Client: The target is holo-[acyl-carrier-protein] synthase from Moorella: MLEAGIDIIEISRLERSIKRHPRLLARVFTPAEVAYCLARHRPGASLAARFAAKEAVMKALGIGLGRCSWQDIEITREQGGRPRVILHNRARQLARELGVGEITVSLSHCHAYAAAVALVESSFSEEG

The starting nanobody is: QVQLQESGGGLVMTGGSLRLSCAVSGRTFEDLNYAWFRQAPGKEREFVSGMYSLNGRTYSADSVKDRFTISRDKTKNTVYLQMNSLKPEDTAVYYCAARDISDANGRIGPRDFAYWGQGTQVTVSS

Here is the predicted structure of the unmutated complex.
């Protein structure tokens, strides 16, 4: 069983929110995500893409925000490779209960927007 | 400083509909995340539906997710709760609540919200 989620966000909207509310960075993103994104040429675009990825993953998993936090879904990119998803805490527990196997994400942005897609493979949804 | 004013409550028959409004002032509308809570007599205040302003994503308690819809109108600085297919069990005082947009931890308890309206009574009769 394969489920998909997609999200798009206006980069400037995220940038303005972070400027007005600096704590938003630490509440939505893990320290590793913040460190990686702030080192990019366009930090706001990189953050927005990861926010979109977190949303896409939640949609593909079918879990709502009240069931887990944004930090429970971490987007990593070591050694310049493909982005990977690491689930923590409640998101990890819920994914295991749903029989989730592999989670794949892809992220992109242009000048104004960032987008992400997530694909979730599940062994339990085939039988129930 | 942040002020929330609910309206739209009243008496309605089972199966009916109501739309609650929450007028927001004292802070830029998009700088807050919003939720509706309710409290029936003798019960604790419980989460009904919420919204994150950054992307407009909504989430609702399982008991109402197919019947109640939270929405907003930024031009009117107003949050709404559309309640359809009302049941006697929905009888309660309904509260508009808000928290700083940076409070993005996913928790939905009453203690996780900083600002509260005075409430509006919804009574669903048989």
């Amino acid at each position: 069983m394969l489920e998909a989620g997609i999200d798009i966000i206006e980069i400037s909207r995220l940038e303005r929110s972070i400027k007005r509310h600096p704590r938003l960075l630490a509440r939505v993103f893990t320290p590793a995500e913040v460190a990686y994104c702030l080192a990019r040429h366009r930090p706001g675009a990189s953050l927005a893409a990861r926010f979109a990825a977190k949303e896409a993953v939640m949609k593909a998993l079918g879990i709502g925000l009240g069931r887990c936090s944004w930090q429970d879904i971490e987007i990593t990119r070591e050694q310049g490779g493909r982005p990977r998803v690491i689930l923590h805490n409640r998101a990890r527990q819920l994914a295991r209960e749903l029989g989730v196997g592999e989670i794949t994400v892809s992220l992109s942005h242009c000048h104004a927007y960032a987008a992400a897609v997530a694909l979730v493979e599940s062994s339990f949804s085939e039988e129930g | 400083q942040v002020q929330l004013q609910e309206s739209g409550g009243g008496l309605v028959m089972t199966g009916g509909s109501l739309r609650l409004s929450c007028a927001v002032s004292g802070r830029t509308f998009e700088d807050l995340n919003y939720a509706w809570f309710r409290q029936a007599p003798g019960k604790e205040r419980e989460f009904v539906s919420g919204m994150y302003s950054l992307n407009g994503r909504t989430y609702s308690a399982d008991s109402v997710k197919d019947r109640f819809t939270i929405s907003r109108d930024k031009t009117k600085n107003t949050v709404y709760l559309q309640m359809n297919s009302l049941k006697p069990e929905d009888t309660a005082v309904y509260y508009c609540a808000a928290r700083d947009i940076s409070d993005a931890n996913g928790r939905i308890g009453p203690r996780d919200f900083a600002y509260w309206g005075q409430g509006t009574q919804v009574t669903v009769s048989s």

Where does it sit?

Consultant: On arginine-rich helices that also carry Phe51, Glu55 and Trp70, and on loops at His21 and Ile63 to Ser69. Numbering runs sequentially along each chain, with no antibody scheme. All structures and binding effects here come from computation rather than measurement.

Client: Take the nanobody's Leu54 to Gly in CDR2, with Gly106 to Pro in CDR3. Leu54 lies against the target's Arg13, Leu14 and Phe51, while Gly106 grazes the Leu65 loop.

Consultant: Predicted binding is greatly reduced, with no reliable placement. Glycine gives up hydrophobic contact and proline constrains the loop, so either could be responsible. The starting design remains the template, the best so far, on which edits are made.

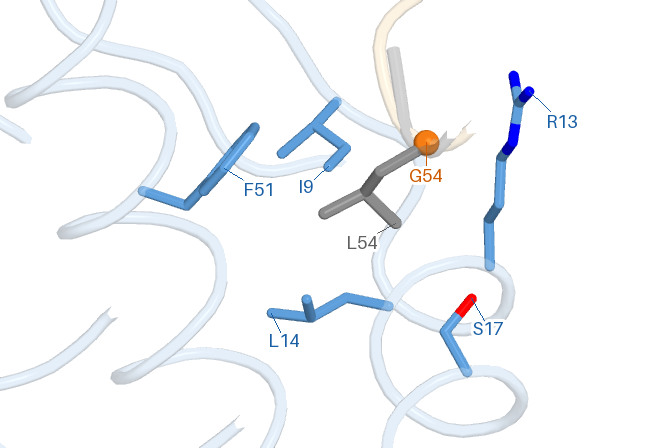
Leu54 to Gly, overlaid on the earlier pose near Arg13, Leu14 and Phe51, with the old side chain gray, the new orange and target residues blue. The close-ups each come from a single predicted structure, whose polar contacts are dashed; some don't hold up in repeat predictions, and the text doesn't count them.

Client: What about Ile101 to Val with Asp103 to Asn? In CDR3, Ile101 rests on the target's His21 and Asp103 forms a salt bridge with its Arg27.

Consultant: The predicted effect is strongly negative, and the pose is uncertain. Less packing, a lost charge, or both may explain it.

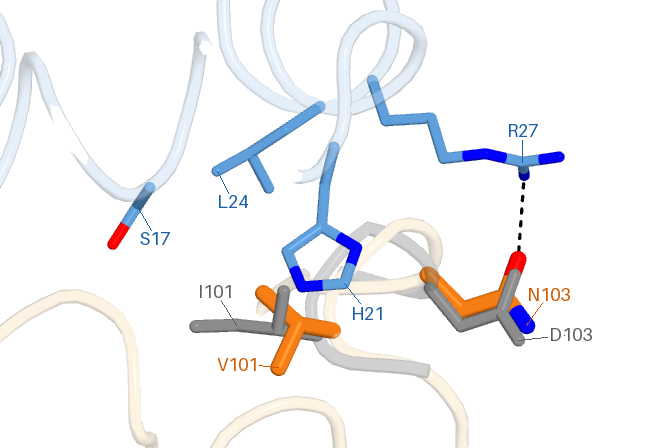
Ile101 to Val and Asp103 to Asn, near target His21 and Arg27.

Client: And Leu54 to Arg with Ser102 to Val? Besides Leu54's hydrophobic contacts, that involves Ser102's contacts with target Arg23, Leu24 and Arg27.

Consultant: Predicted binding is sharply reduced, without a trustworthy pose. Arginine would bring positive charge near Arg13 and valine might crowd its neighbours, but their effects cannot be separated.

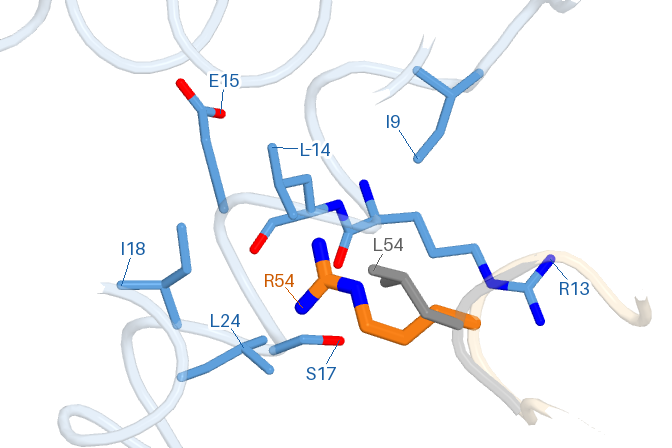
Leu54 to Arg, overlaid on the earlier pose near target Arg13 and Leu14.

Client: CDR1's Asp31 makes a salt bridge to target Arg20 and a hydrogen bond to His21. How does Asp31 to Val fare?

Consultant: It has a large negative predicted effect, and no dependable pose emerges. Valine can supply neither interaction, which is the likely cause.

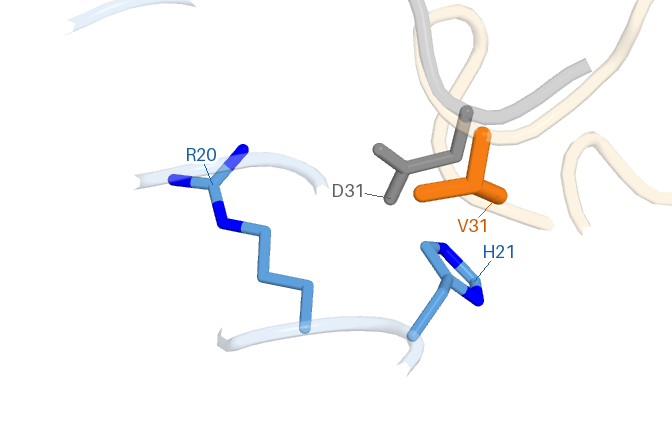
Asp31 to Val, beside target Arg20 and His21.

Client: Suppose we change Ile101 to Phe, at the contact with target His21.

Consultant: Predicted binding is reduced. With the pose unresolved, I can only suggest that the ring fits poorly where isoleucine sits.

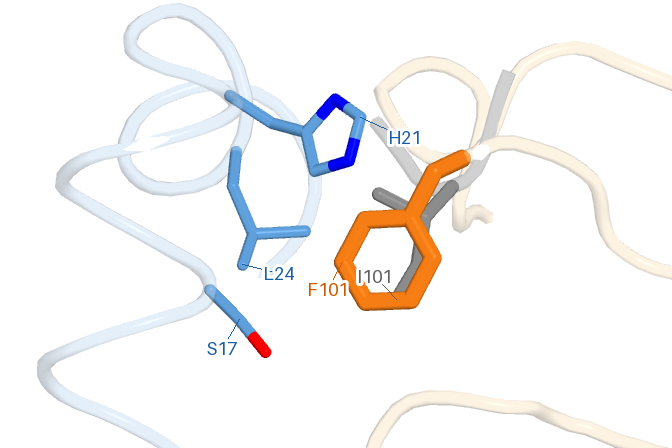
Ile101 to Phe, near target Ser17, His21 and Leu24.

Client: What of Asp31 to Trp, replacing the partner of target Arg20 and His21?

Consultant: The predicted effect is negative, though less so than with valine, and the placement is again unclear. Both replacements lack the carboxylate, suggesting that charge matters here.

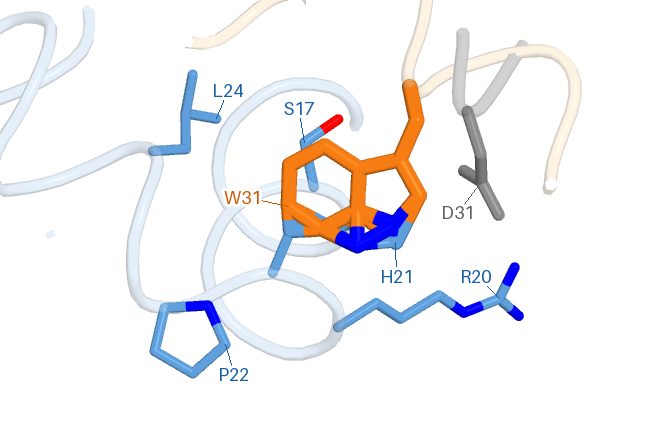
Asp31 to Trp, near target Arg20, His21 and Pro22.

Client: How about Gly106 to Asp? The glycine only brushes target Leu65, Gly66 and Cys68.

Consultant: Predicted binding is greatly improved, and this becomes the template. Asp106 settles against Cys68 and Ser69, and the nanobody's Asn105 forms a backbone hydrogen bond with Gly66. Its Ser102 and Asp103 gain polar contacts with Arg23, while its framework Arg72 no longer sits close to the like-charged Arg13. Aspartate probably steadies CDR3 and suits this positive surface.

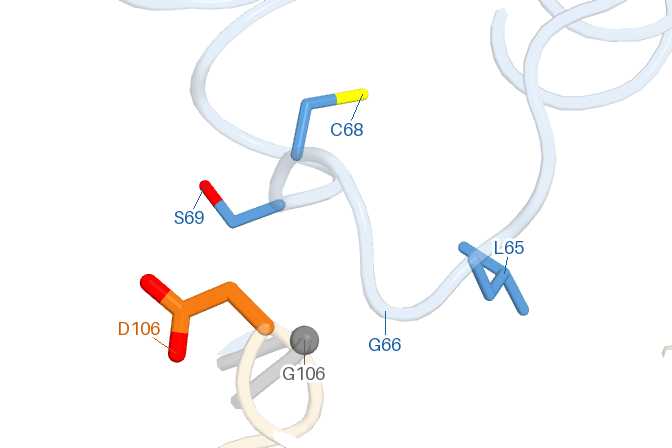
Gly106 to Asp, by target Gly66, Cys68 and Ser69.

Client: In that template, CDR2's Tyr52 leans on target Leu65 and Trp70. What does Tyr52 to Arg do?

Consultant: Predicted binding is reduced. Arg52 gains a salt bridge to Glu55 and keeps Trp70, but loses Leu65, and CDR3 gives up contacts with Arg23 and Leu24. The new bridge apparently cannot repay the lost packing.

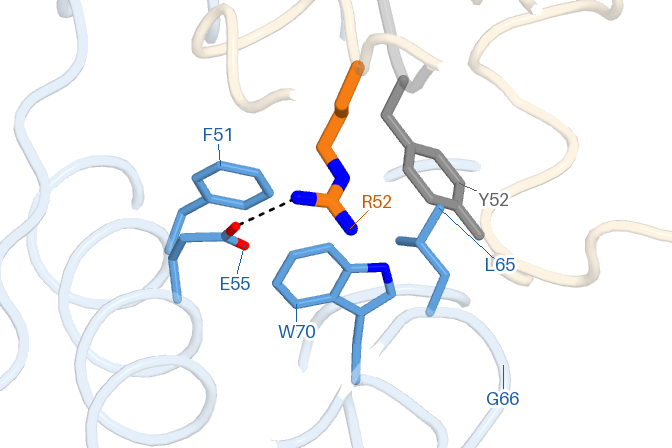
Tyr52 to Arg, near target Glu55, Leu65 and Trp70.

Client: And Asp100 to Thr, where CDR3 makes only glancing contact with target His21 and Arg23?

Consultant: Predicted binding is essentially unchanged, so the template stays. Thr100 has no lasting target contact, and the polar links from Ser102 and Asp103 to Arg23 disappear, suggesting they contribute little.

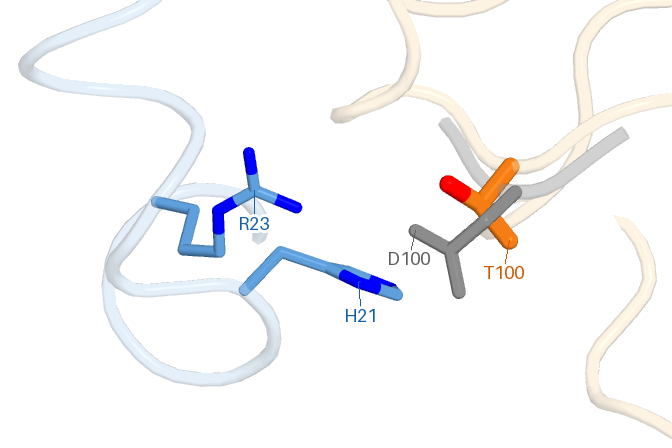
Asp100 to Thr, near target His21 and Arg23.

Client: Asp106 sits against target Cys68 and Ser69. What happens with Asp106 to Trp?

Consultant: The predicted effect is heavily negative. Tryptophan keeps both contacts and reaches Arg90, but the Asn105 backbone bond to Gly66 goes. The nanobody's Glu30 also loses contacts with Arg13, and Arg72 approaches that arginine again. Added bulk or lost charge may shift the whole pose.

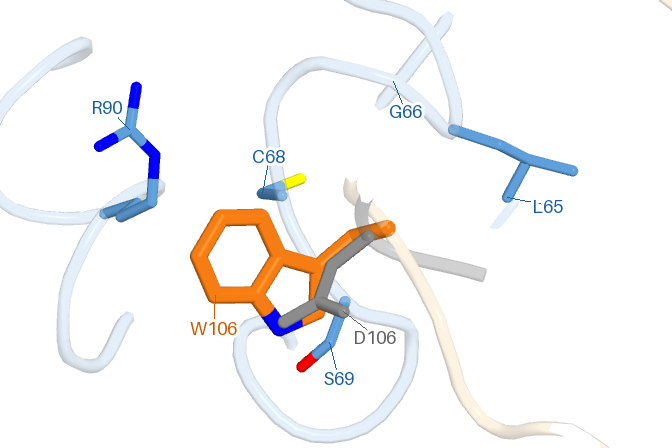
Asp106 to Trp, near target Cys68, Ser69 and Arg90.

Client: What does Ile101 to Val do alone, against target His21?

Consultant: It reduces predicted binding. Valine still touches His21, but Glu30 loses its backbone bond and packing with Arg13, and Arg72 nears Arg13. With phenylalanine also disfavored, isoleucine's size seems to suit this spot.

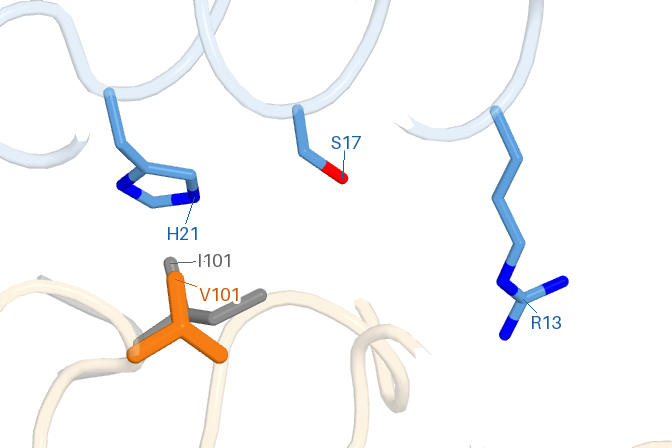
Ile101 to Val, near target Arg13, Ser17 and His21.

Client: CDR3's Ala104 just skims target Arg27. How does Ala104 to Pro compare?

Consultant: Predicted binding is about the same, and the edit is not kept. Proline rests on Arg27 and the nanobody's Ile108 meets Leu65 and Gly66, while Asp103 loses its bridge to Arg23. These changes may cancel.

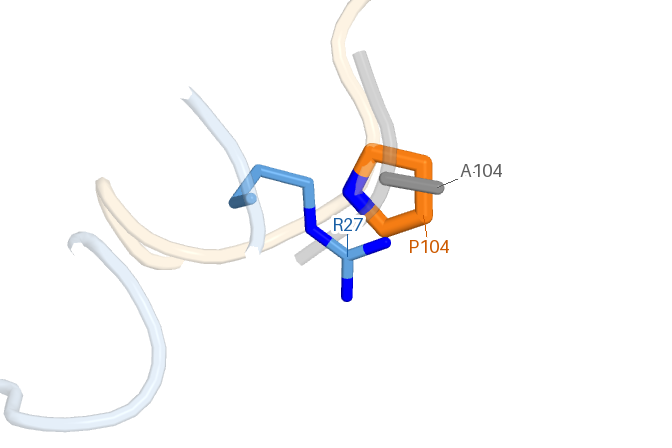
Ala104 to Pro, beside target Arg27.

Client: Consider Ser53 to Leu in CDR2, where the serine has a backbone hydrogen bond with target Arg13.

Consultant: Here the predicted effect is negative. Leucine hardly reaches Arg13, and Glu30 loses its salt bridge to it. A larger side chain probably disturbs this polar cluster.

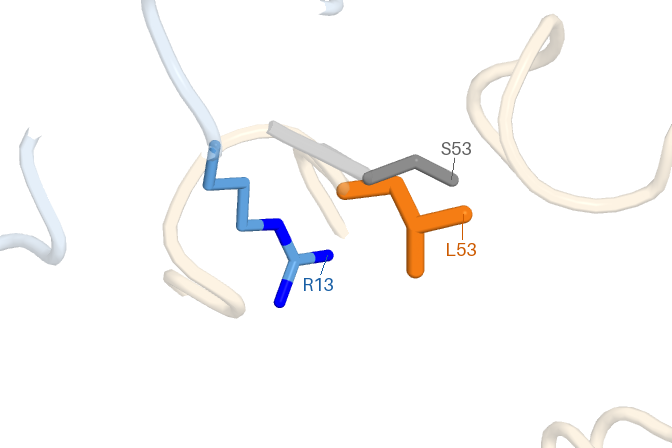
Ser53 to Leu, beside target Arg13.

Client: What about Thr28 to Asp in CDR1, with Tyr59 to Ser in CDR2? Thr28 hydrogen-bonds to target Arg20, and Tyr59 lies on Leu65.

Consultant: Predicted binding is improved, and both edits enter the template. Asp28 forms salt bridges with Arg16 and Arg20, while Ser59 fits against Gly64 and Leu65, bonding to the latter's backbone. The nanobody's Glu30 also gains Arg16, and its Asn55 gains Asp7. Charge matching and a closer loop fit are both plausible, but neither edit can be credited alone.

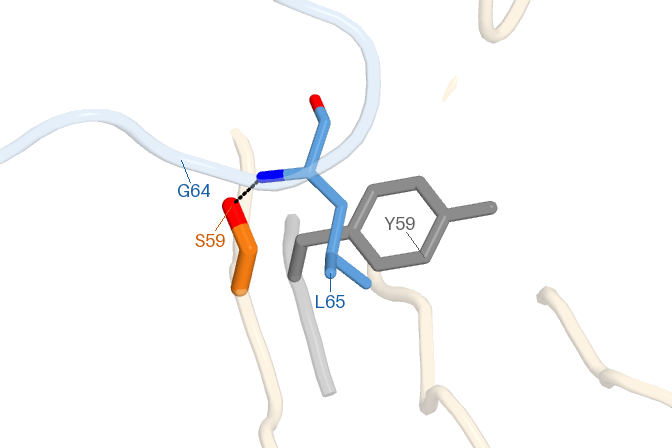
Tyr59 to Ser, by target Gly64 and Leu65.

Client: Tyr52 now touches target Phe51 and Trp70. What follows from Tyr52 to Leu?

Consultant: The predicted effect is positive, making this the template. Leu52 nestles against Leu65 and Trp70. A compact nonpolar side chain seems to suit that hydrophobic patch better than tyrosine or charged arginine.

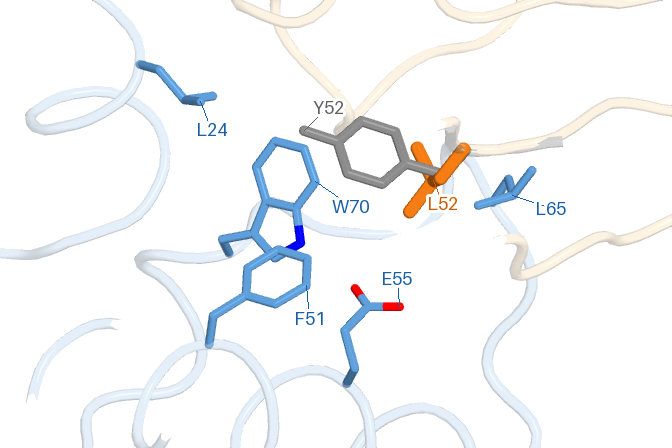
Tyr52 to Leu, near target Phe51, Leu65 and Trp70.

Client: And Ser53 to Thr, at the backbone bond with target Arg13?

Consultant: Predicted binding is practically unchanged, so serine stays. Threonine keeps that bond and adds another to Arg13. It seems small enough to fit, though the contacts don't explain why the extra bond brings no gain.

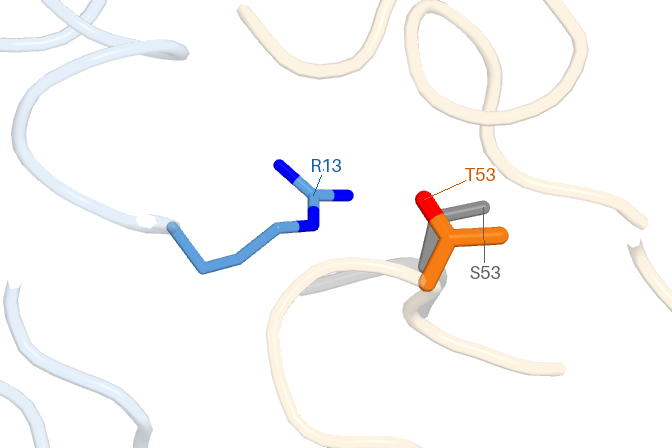
Ser53 to Thr, beside target Arg13.

Client: How does Ser53 to Arg fare at that same Arg13 contact?

Consultant: Predicted binding is severely reduced. Arg53 turns to Glu55, forming a salt bridge, and touches Leu65, while Glu30 loses its hold on Arg13 and Arg72 moves close to it. As with leucine, bulk appears to disrupt the cluster, and positive charge may add to the cost.

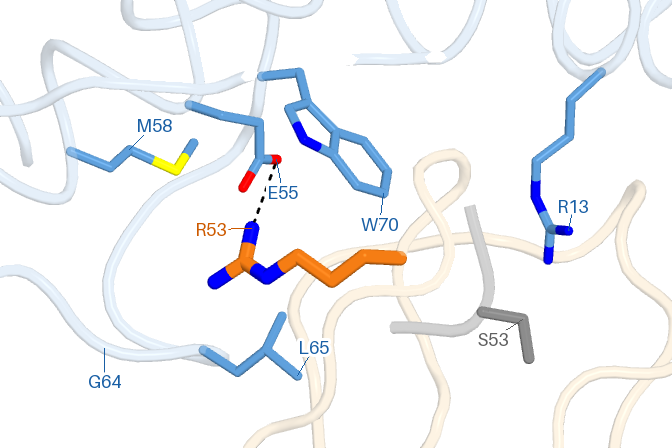
Ser53 to Arg, near target Arg13, Glu55 and Leu65.

Client: Which design comes out best overall?

Consultant: The one carrying Thr28 to Asp, Tyr52 to Leu, Tyr59 to Ser and Gly106 to Asp. Its modelled interface is confident, and predicted binding is greatly improved over the start: QVQLQESGGGLVMTGGSLRLSCAVSGRDFEDLNYAWFRQAPGKEREFVSGMLSLNGRTSSADSVKDRFTISRDKTKNTVYLQMNSLKPEDTAVYYCAARDISDANDRIGPRDFAYWGQGTQVTVSS

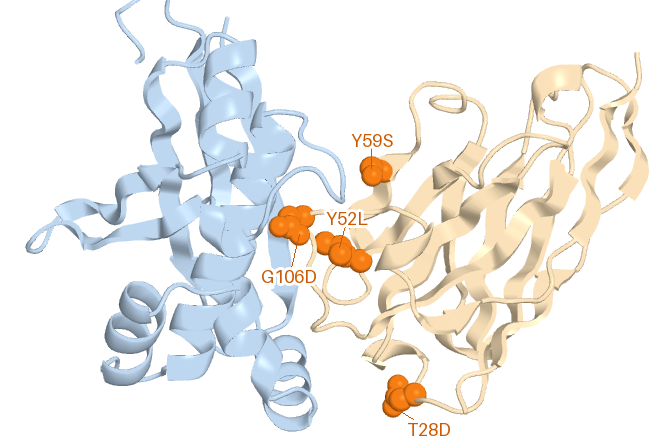
The final complex, with the target pale blue, the nanobody pale orange and side chains differing from the start as orange spheres.

Client: So what does this target want from a binder?

Consultant: The predictions favor acidic CDR1 residues at 28, 30 and 31, facing the target's Arg13, Arg20 and His21. In CDR2 they favor leucine at 52 against Leu65 and Trp70, and serine or threonine at 53 beside Arg13. Leu54 covers Leu14 and Phe51, and Ser59 meets the Leu65 backbone, though both were changed only in paired edits. Asn55 and Arg57, never varied, engage Glu55. In CDR3, the predictions favor isoleucine at 101 on His21 and aspartate at 106 by Cys68 and Ser69, while 100 and 104 tolerate the changes tried.

They argue against removing the charge at 31, resizing 101, placing bulk at 53 or 106, and bringing positive charge near Arg13. Arginine at 52 or 53 reaches Glu55 yet reduces predicted binding, so judge a new salt bridge by what it displaces.